The target is the bacterial UPF0235 protein E6J67_04260. Its binding site spans several strands and adjoining loops, where small nonpolar residues lie among numerous arginines.

Target sequence: MVSKSDRAIKGAHVSIYRWVGPDLEISVHAQPGARRTETHGIHAEAIRIRIAARAVDGAANDALLGFLAEALRVPRRRCVLISGARSRKKQVRIESPDPARAQRTLAQWLQTSS

Starting design, a 93-residue minibinder: NRRLDIIERFIENLEDAAEFVEELPPEEARKEMSDYADYIAEFLDEVKGFPPELEKRMRELTERMKKTSDPEEFLRLLREFIKALREYYERNQ

This is the structural model for those sequences.
């Protein structure tokens, strides 16, 4: 049973991530123009990820997916952009990540604004 | 039009940048300001075909953004840049 504060956090995060069978789906707010790729709290019910990508090329999606693959310890091919290729708000599927690692990583990302 | 799509996407990215910088404490905001000014300069170097007077204005705004250490001044300049670029975008679609 999760604690009362854990339930409040998980309730607020229903739209941010969900499990679809063994796969994890994450809502991301992609924000290019950063010097390095890193998470920065929550924005508009998505994980804000600042992305080190050039202003005018399409490498931002590849940089995002590479970051997520590394963070969740899966091969790059298991990180798939399922919507939002041309949008800042994106949905990403991570296929079959280790659930314990995924939950620790998500917990770290979701508490950075406290 | 691929060029106009790039411009529209860049405008949206800058609107997000303005919101982000506005939420930050001043010291954190100043770190981000330099990165965004470089990002904007890169855009102007890569995307050609703006009327000369518009490009000159956008470059002047960018130089002011690079020089200021005041986040509120940075945000005013950034929003002025966004407005100029959006007016161009709307006229050309």
């Amino acid at each position: 049973m999760v604690s009362k504060s854990d339930r409040a956090i998980k309730g607020a995060h229903v739209s941010i991530y969900r499990w679809v069978g063994p796969d994890l789906e994450i809502s991301v707010h992609a924000q290019p123009g950063a010097r390095r790729t890193e998470t920065h709290g929550i924005h508009a019910e998505a994980i804000r990820i600042r992305i080190a990508a050039r202003a005018v090329d399409g490498a931002a999606n590849d940089a995002l997916l590479g970051f997520l693959a590394e963070a969740l310890r899966v091969p790059r091919r298991r990180c798939v952009l399922i919507s939002g290729a041309r949008s800042r708000k994106k949905q990403v599927r991570i296929e079959s990540p280790d659930p314990a690692r995924a939950q620790r990583t998500l917990a770290q990302w979701l508490q950075t604004s406290s | 039009n691929r060029r106009l799509d790039i411009i529209e996407r860049f405008i949206e990215n800058l609107e997000d940048a303005a919101e982000f910088v506005e939420e930050l404490p001043p010291e954190e905001a100043r770190k981000e300001m330099s990165d965004y000014a470089d990002y904007i300069a890169e855009f102007l170097d890569e995307v050609k075909g703006f009327p000369p007077e518009l490009e000159k204005r956008m470059r002047e705004l960018t130089e002011r953004m690079k020089k200021t250490s005041d986040p509120e001044e940075f945000l005013r300049l950034l929003r002025e840049f966004i407005k100029a670029l959006r007016e161009y975008y709307e006229r050309n679609q």

The binder meets the site with two helices. Helix 1 runs from target V56 past P32 and R88 to the strand residues H40 and R48, while helix 2 lies along the target loops carrying G33, R35, R54 and A55. All structures and outcomes here are computed, and none has been confirmed by experiment. Each trial mutates the parent sequence, meaning the best binder design so far, and is compared with it.

## Trial 1: D38N/Y39D

On helix 2, D38 forms a salt bridge with target R35, and Y39 rests against target P32, G33 and A55. The double mutant is predicted to bind far worse and is dropped. It has no reliable modelled position, but a carboxylate plausibly suits this nonpolar patch poorly, and losing the charge at position 38 may add to the cost.

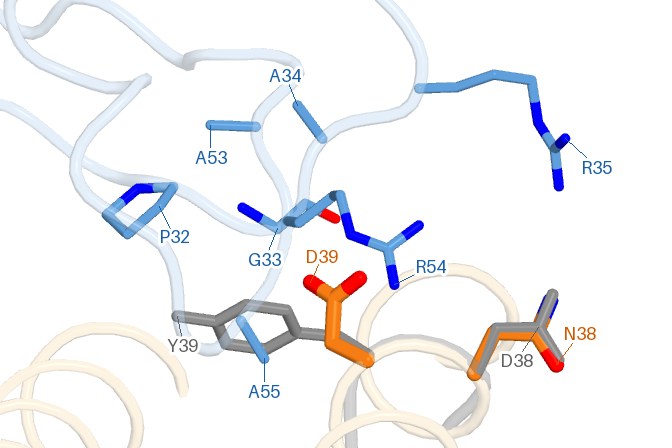
Y39D and D38N laid onto the parent pose near target P32, G33, R35 and A55, with old side chains gray, new ones orange and target residues blue. Each close-up shows one of several predicted models, with close polar atoms joined by dashes; some don't hold up in repeat predictions, and the text doesn't count them.

## Trial 2: D35L/E42F

Binder D35 pairs with target R35, while E42 pairs with target R54 and hydrogen-bonds to the A55 backbone. Predicted binding is far worse, so the parent sequence stays. The new contacts are uncertain, though neither hydrophobic replacement can balance an arginine's charge, which may explain the loss.

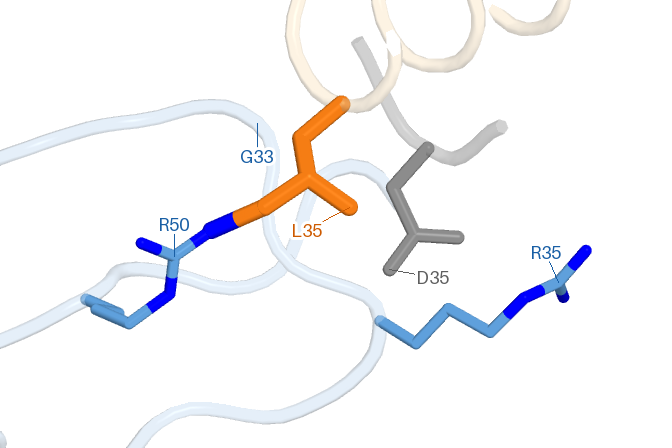
D35L with target G33, R35 and R50.

## Trial 3: E12D

E12, on helix 1, lies against target R88 and hydrogen-bonds to it through the binder backbone. The variant is predicted to bind about equally well and is not adopted. D12 keeps the hydrogen bond but not the packing, and binder D35 eases away from target R35. Neither packing contact appears to matter much.

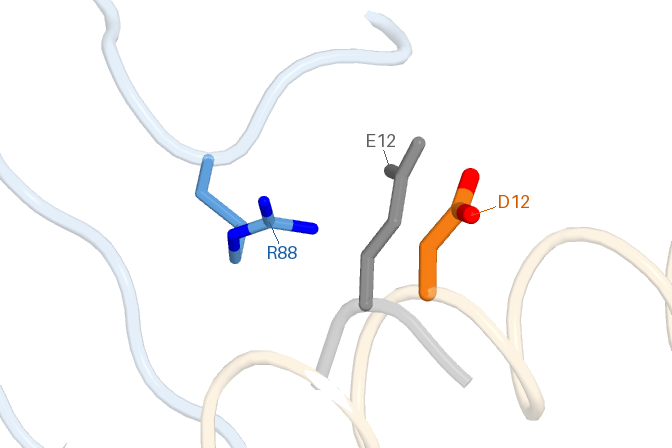
E12D beside target R88.

## Trial 4: E23D/Y36L

E23 on helix 1 forms a salt bridge with target R48, and Y36 on helix 2 hydrogen-bonds to target Q31 and covers G33. This pair is predicted to bind worse and is discarded. No dependable complex emerges; the shorter acid may fall short of the arginine, or leucine may fit the flat surface less well than a ring.

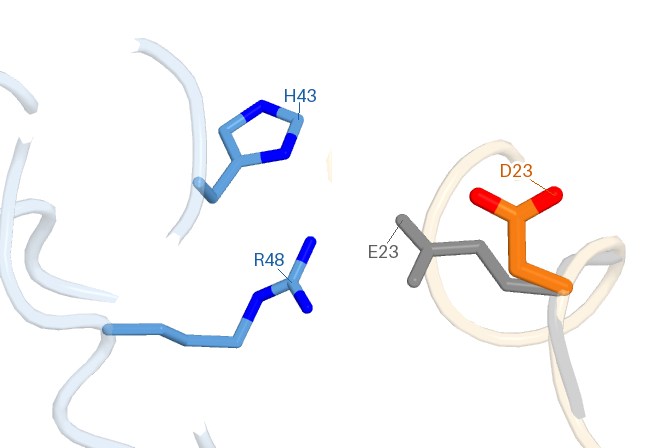
E23D superimposed on the parent pose, with target H43 and R48.

## Trial 5: R9K/E12S

On helix 1, R9 only grazes target R86, and E12 contacts target R88. Predicted binding is essentially unchanged, and the parent sequence is retained. K9 brushes target A85, while S12 preserves the backbone hydrogen bond to target R88. That bond needs no particular side chain, which probably explains the tolerance at position 12.

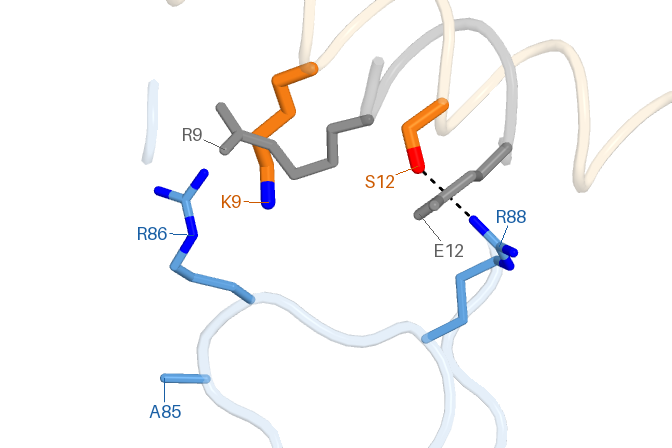
E12S and R9K with target A85, R86 and R88.

## Trial 6: I6A/Y39L

I6 on helix 1 touches target V56, and Y39 covers target P32, G33 and A55. With both side chains reduced, the design is predicted to bind worse and is set aside. Its placement is unresolved, but lost nonpolar contact at either position is a reasonable explanation.

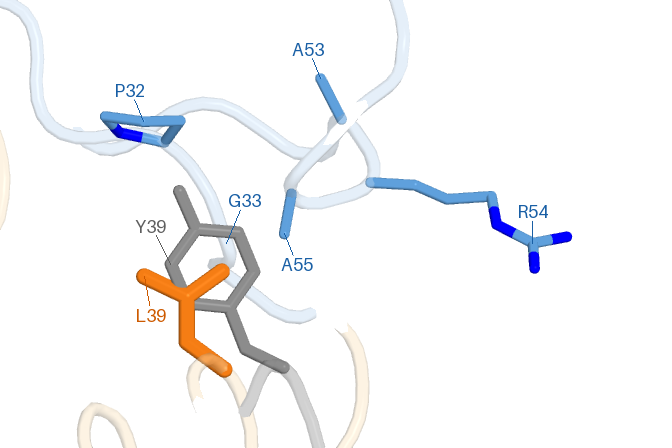
Y39L near target P32, G33 and A55.

## Trial 7: E19D/Y39M

E19 on helix 1 makes only marginal contact with target H43, whereas Y39 sits on target P32, G33 and A55. The mutant is predicted to bind worse and is not kept. Its contacts cannot be assigned with confidence. Aspartate, leucine and methionine at position 39 all accompany losses, suggesting a preference for the aromatic ring, although each comes with a second mutation.

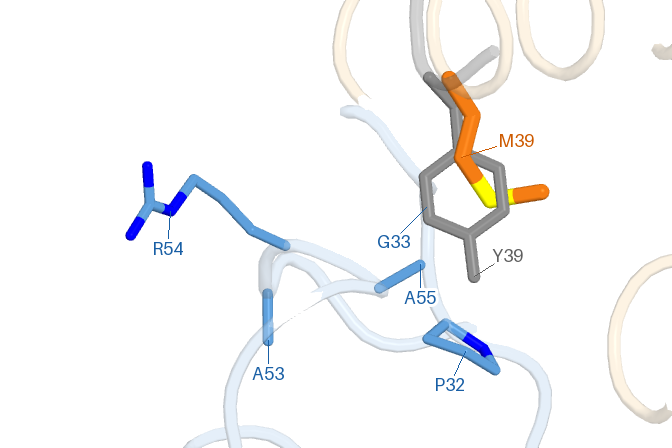
Y39M near target P32, G33 and A55.

## Trial 8: D16W/D38E

D16 on helix 1 hydrogen-bonds to target H29 and forms a salt bridge with target R88; D38 pairs with target R35. The prediction is for far worse binding, and the parent sequence stands. The binder finds no well-defined position. Since glutamate preserves the charge at position 38, the likelier cause is bulky tryptophan replacing a small acid in a polar site.

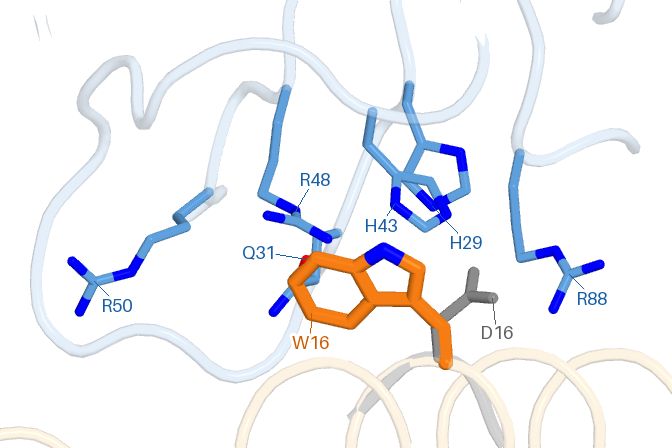
D16W laid onto the parent pose among target H29, Q31, R48 and R88.

## Trial 9: I6F

Binder I6 contacts a single target loop residue, V56. The phenylalanine variant is predicted to bind better, and I6F enters the parent sequence. F6 spreads across target A55, V56 and D57, while binder R9 gains a salt bridge with target D57 and settles against R86. Binder F10 loses its contact with target A55, and E42 its hydrogen bond there. Broader coverage of the loop apparently outweighs these losses.

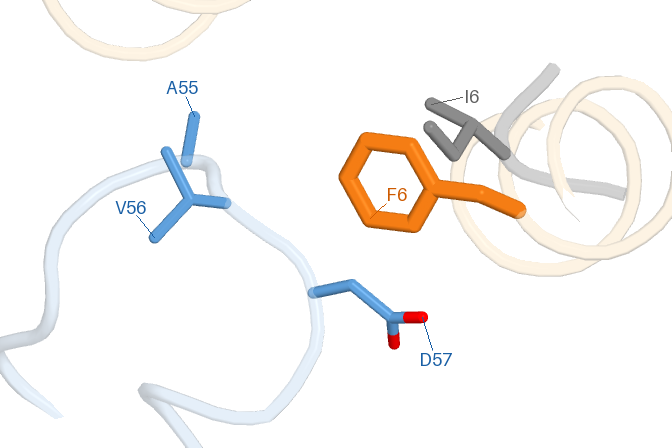
I6F with target A55, V56 and D57.

## Trial 10: D5E/E42A

In the new parent sequence, D5 on helix 1 pairs with target R86, and E42 pairs with target R54 while touching A55. The variant is predicted to bind worse and is dropped. Neither new residue holds a steady contact, although binder F10 returns to target A55. Either missing salt bridge could account for the decline.

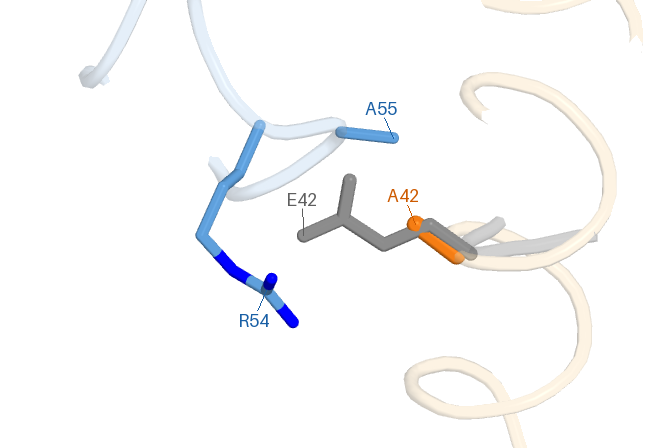
E42A beside target R54 and A55.

## Trial 11: E19W

Binder E19 has no persistent target contact in this parent sequence. Tryptophan here is predicted to make binding worse and is not retained. W19 also finds no lasting partner, and neighboring F20 loses its contact with target R50. The large ring may disturb its neighbor, but the contacts at position 19 do not themselves explain the result.

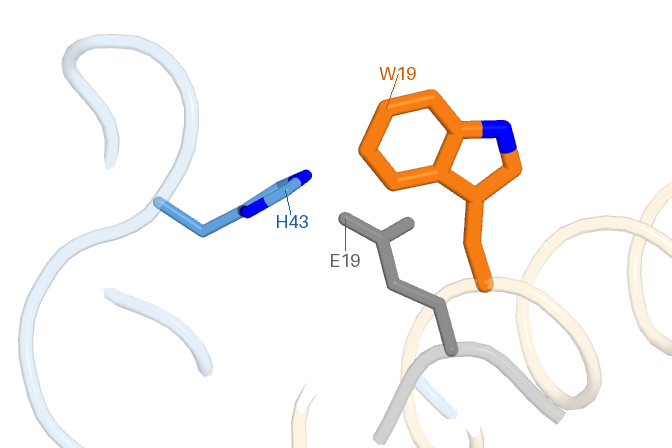
E19W near target H43.

## Trial 12: Y36F/E42A

Y36 hydrogen-bonds to target Q31 and lies over G33, while E42 engages target R54 and A55. Together the mutations are predicted to make binding far worse, leaving the parent sequence in place. F36 only skims target Q31, P32 and G33, A42 hardly reaches target R54, and binder E46 leaves target V56. Helix 2 seems to loosen at several points at once.

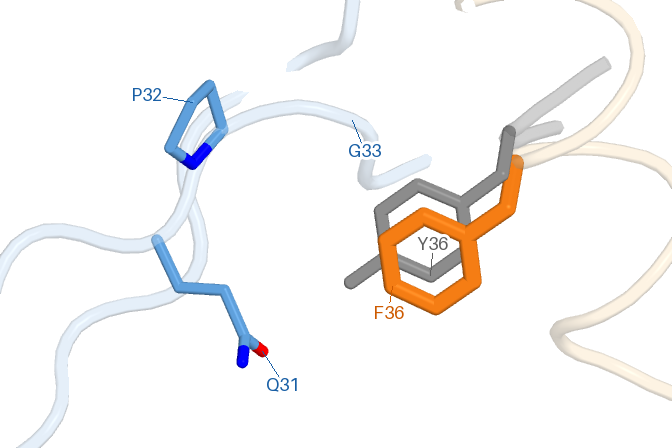
Y36F with target Q31, P32 and G33.

## Trial 13: F6I/E42R

F6 covers target A55, V56 and D57, and E42 forms its salt bridge with target R54. This variant is predicted to bind far worse and is rejected. I6 reaches only target V56, and R42 hydrogen-bonds to the target G33 backbone. Other contacts shift, with binder F20 moving from target H40 and R50 to H43. Undoing I6F probably compounds the cost of placing a positive charge near target R54.

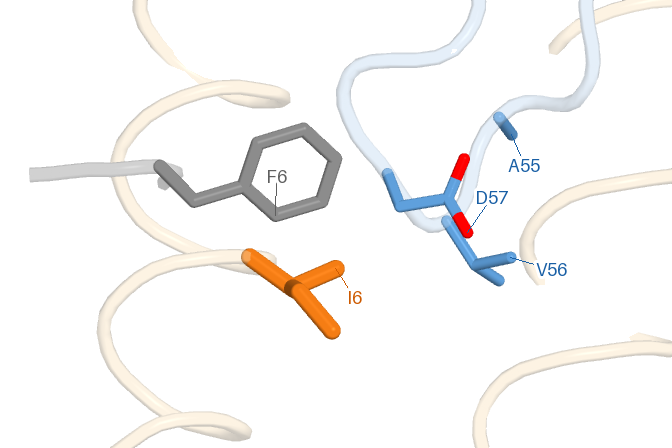
F6I with target A55, V56 and D57.

## Trial 14: D5E/Y36F

D5 makes a salt bridge with target R86, and Y36 a hydrogen bond with target Q31. Binding is predicted to be worse, so the pair is not carried forward. E5 scarcely meets target R86, while F36 still lies against target Q31 and G33 but has no hydroxyl to offer. Either lost polar interaction may be responsible.

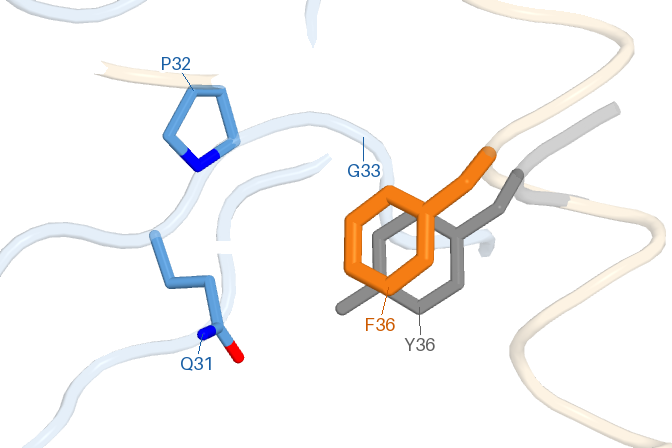
Y36F beside target Q31, P32 and G33.

## Trial 15: E32R/E46S

Toward opposite ends of helix 2, E32 pairs with target R50 and E46 leans on target V56. The mutant is predicted to bind far worse and is discarded. Its binding geometry is uncertain. Repulsion between R32 and target R50 is a plausible cause, though a contribution from the small serine cannot be excluded.

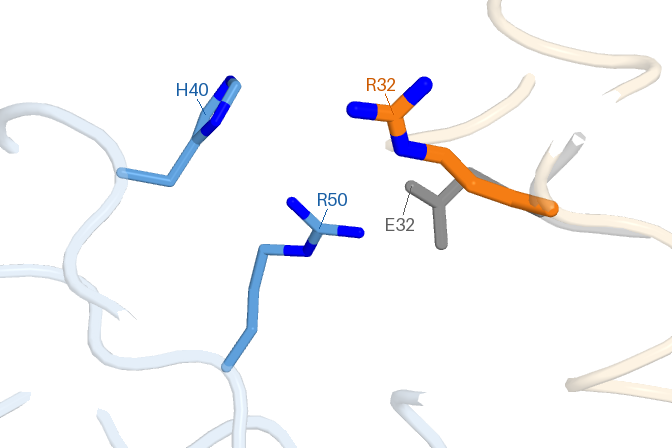
E32R superimposed on the parent pose, with target H40 and R50.

## Trial 16: E12Q/E42P

E12 contacts target R88, and E42 contacts target R54 and A55. The design is predicted to bind worse, and the parent sequence is unchanged. Q12 retains the old contacts, whereas P42 holds none, and binder Y39 now touches target R54. Position 42 is the likelier source, because proline removes the salt bridge and tends to distort helices.

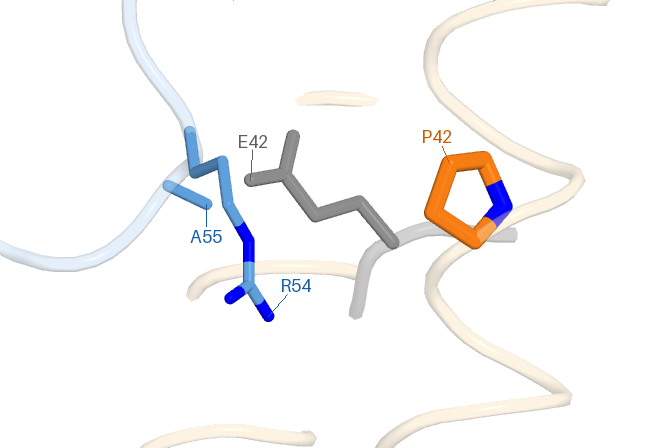
E42P beside target R54 and A55.

## Trial 17: R9E/Y36F

R9 forms a salt bridge with target D57 but also lies against the like-charged target R86. Y36 hydrogen-bonds to target Q31 and covers G33. The variant is predicted to bind far better, and both mutations join the parent sequence.

E9 now pairs with target R86, despite sitting near the acidic target D57, and F36 stays on target G33. Binder D16 gains a hydrogen bond to target Q31 and packs against H29, while E12 loses its backbone bond to target R88. Because Y36F accompanies losses in trials 12 and 14, the charge reversal is a plausible driver, but it is not tested alone and the two mutations may cooperate.

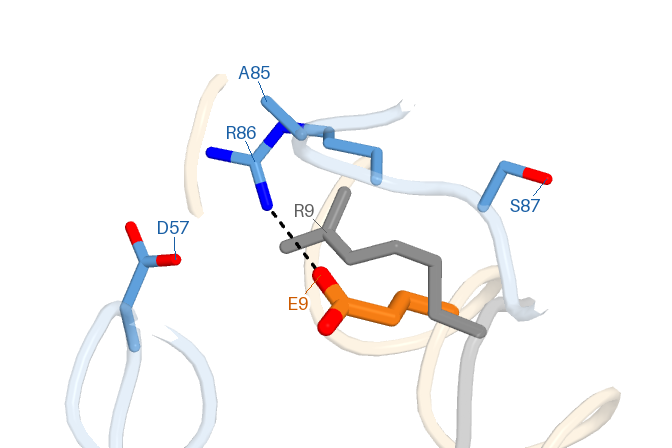
R9E among target D57, A85, R86 and S87.

## Trial 18: E32A/E46N

E32 forms a salt bridge with target R50, and E46 in this parent sequence pairs with target R54 and touches V56. The double mutant is predicted to bind better, and both mutations are kept. A32 has only slight contact with target R50, while N46 remains on target V56 and hydrogen-bonds to the A55 backbone. That bond may offset two salt bridges of modest value. Read alongside trial 15, this suggests that position 32 tolerates losing its charge better than reversing it, though the accompanying mutations differ.

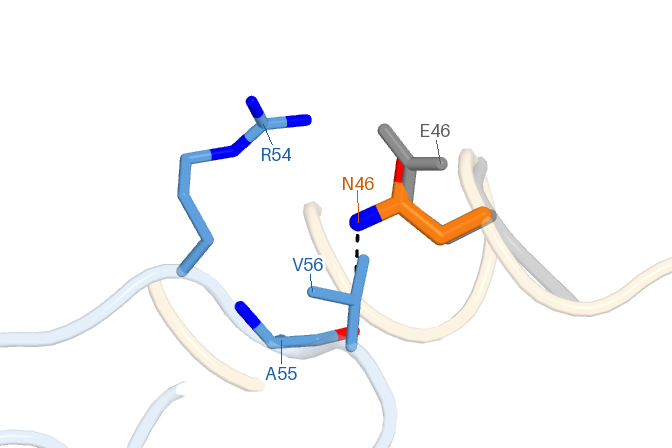
E46N with target R54, A55 and V56.

## The best design and what the target favors

The best design carries I6F/R9E/E32A/Y36F/E46N. It is predicted to bind far better than the starting design, and its interface is modelled with confidence.

Final sequence: NRRLDFIEEFIENLEDAAEFVEELPPEEARKAMSDFADYIAEFLDNVKGFPPELEKRMRELTERMKKTSDPEEFLRLLREFIKALREYYERNQ

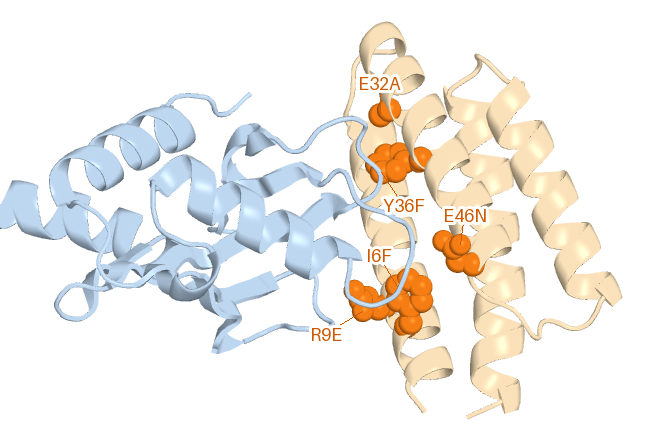
The whole final complex, with the target pale blue, the binder pale orange and side chains that differ from the start as orange spheres.

The predictions favor aromatic side chains over the target's small loop residues. Binder F6 on target A55, V56 and D57 is the only gain traced to a single mutation. Y39 covers target P32, G33 and A55, and a ring at position 36 covers target Q31 and G33, with the hydroxyl dispensable when paired with R9E. F20 lies across target Q31, H40, R48 and R50, and N13 on target P32, though neither is tested.

Around these rings, the predictions favor acids facing particular arginines: binder E9 and D5 at target R86, D16 at target R88 and H29, and E42 at target R54. D35 and D38, near target R35 in the starting design, also appear worth keeping. These preferences are inferred from paired mutations. Not every acid is needed, since position 12 accepts aspartate or serine, and alanine at 32 is favored together with a hydrogen-bonding asparagine at 46.

The modelled results argue against shrinking the rings at positions 6 and 39, replacing E42, introducing tryptophan at 16 or 19, and placing positive charges opposite the target's arginines.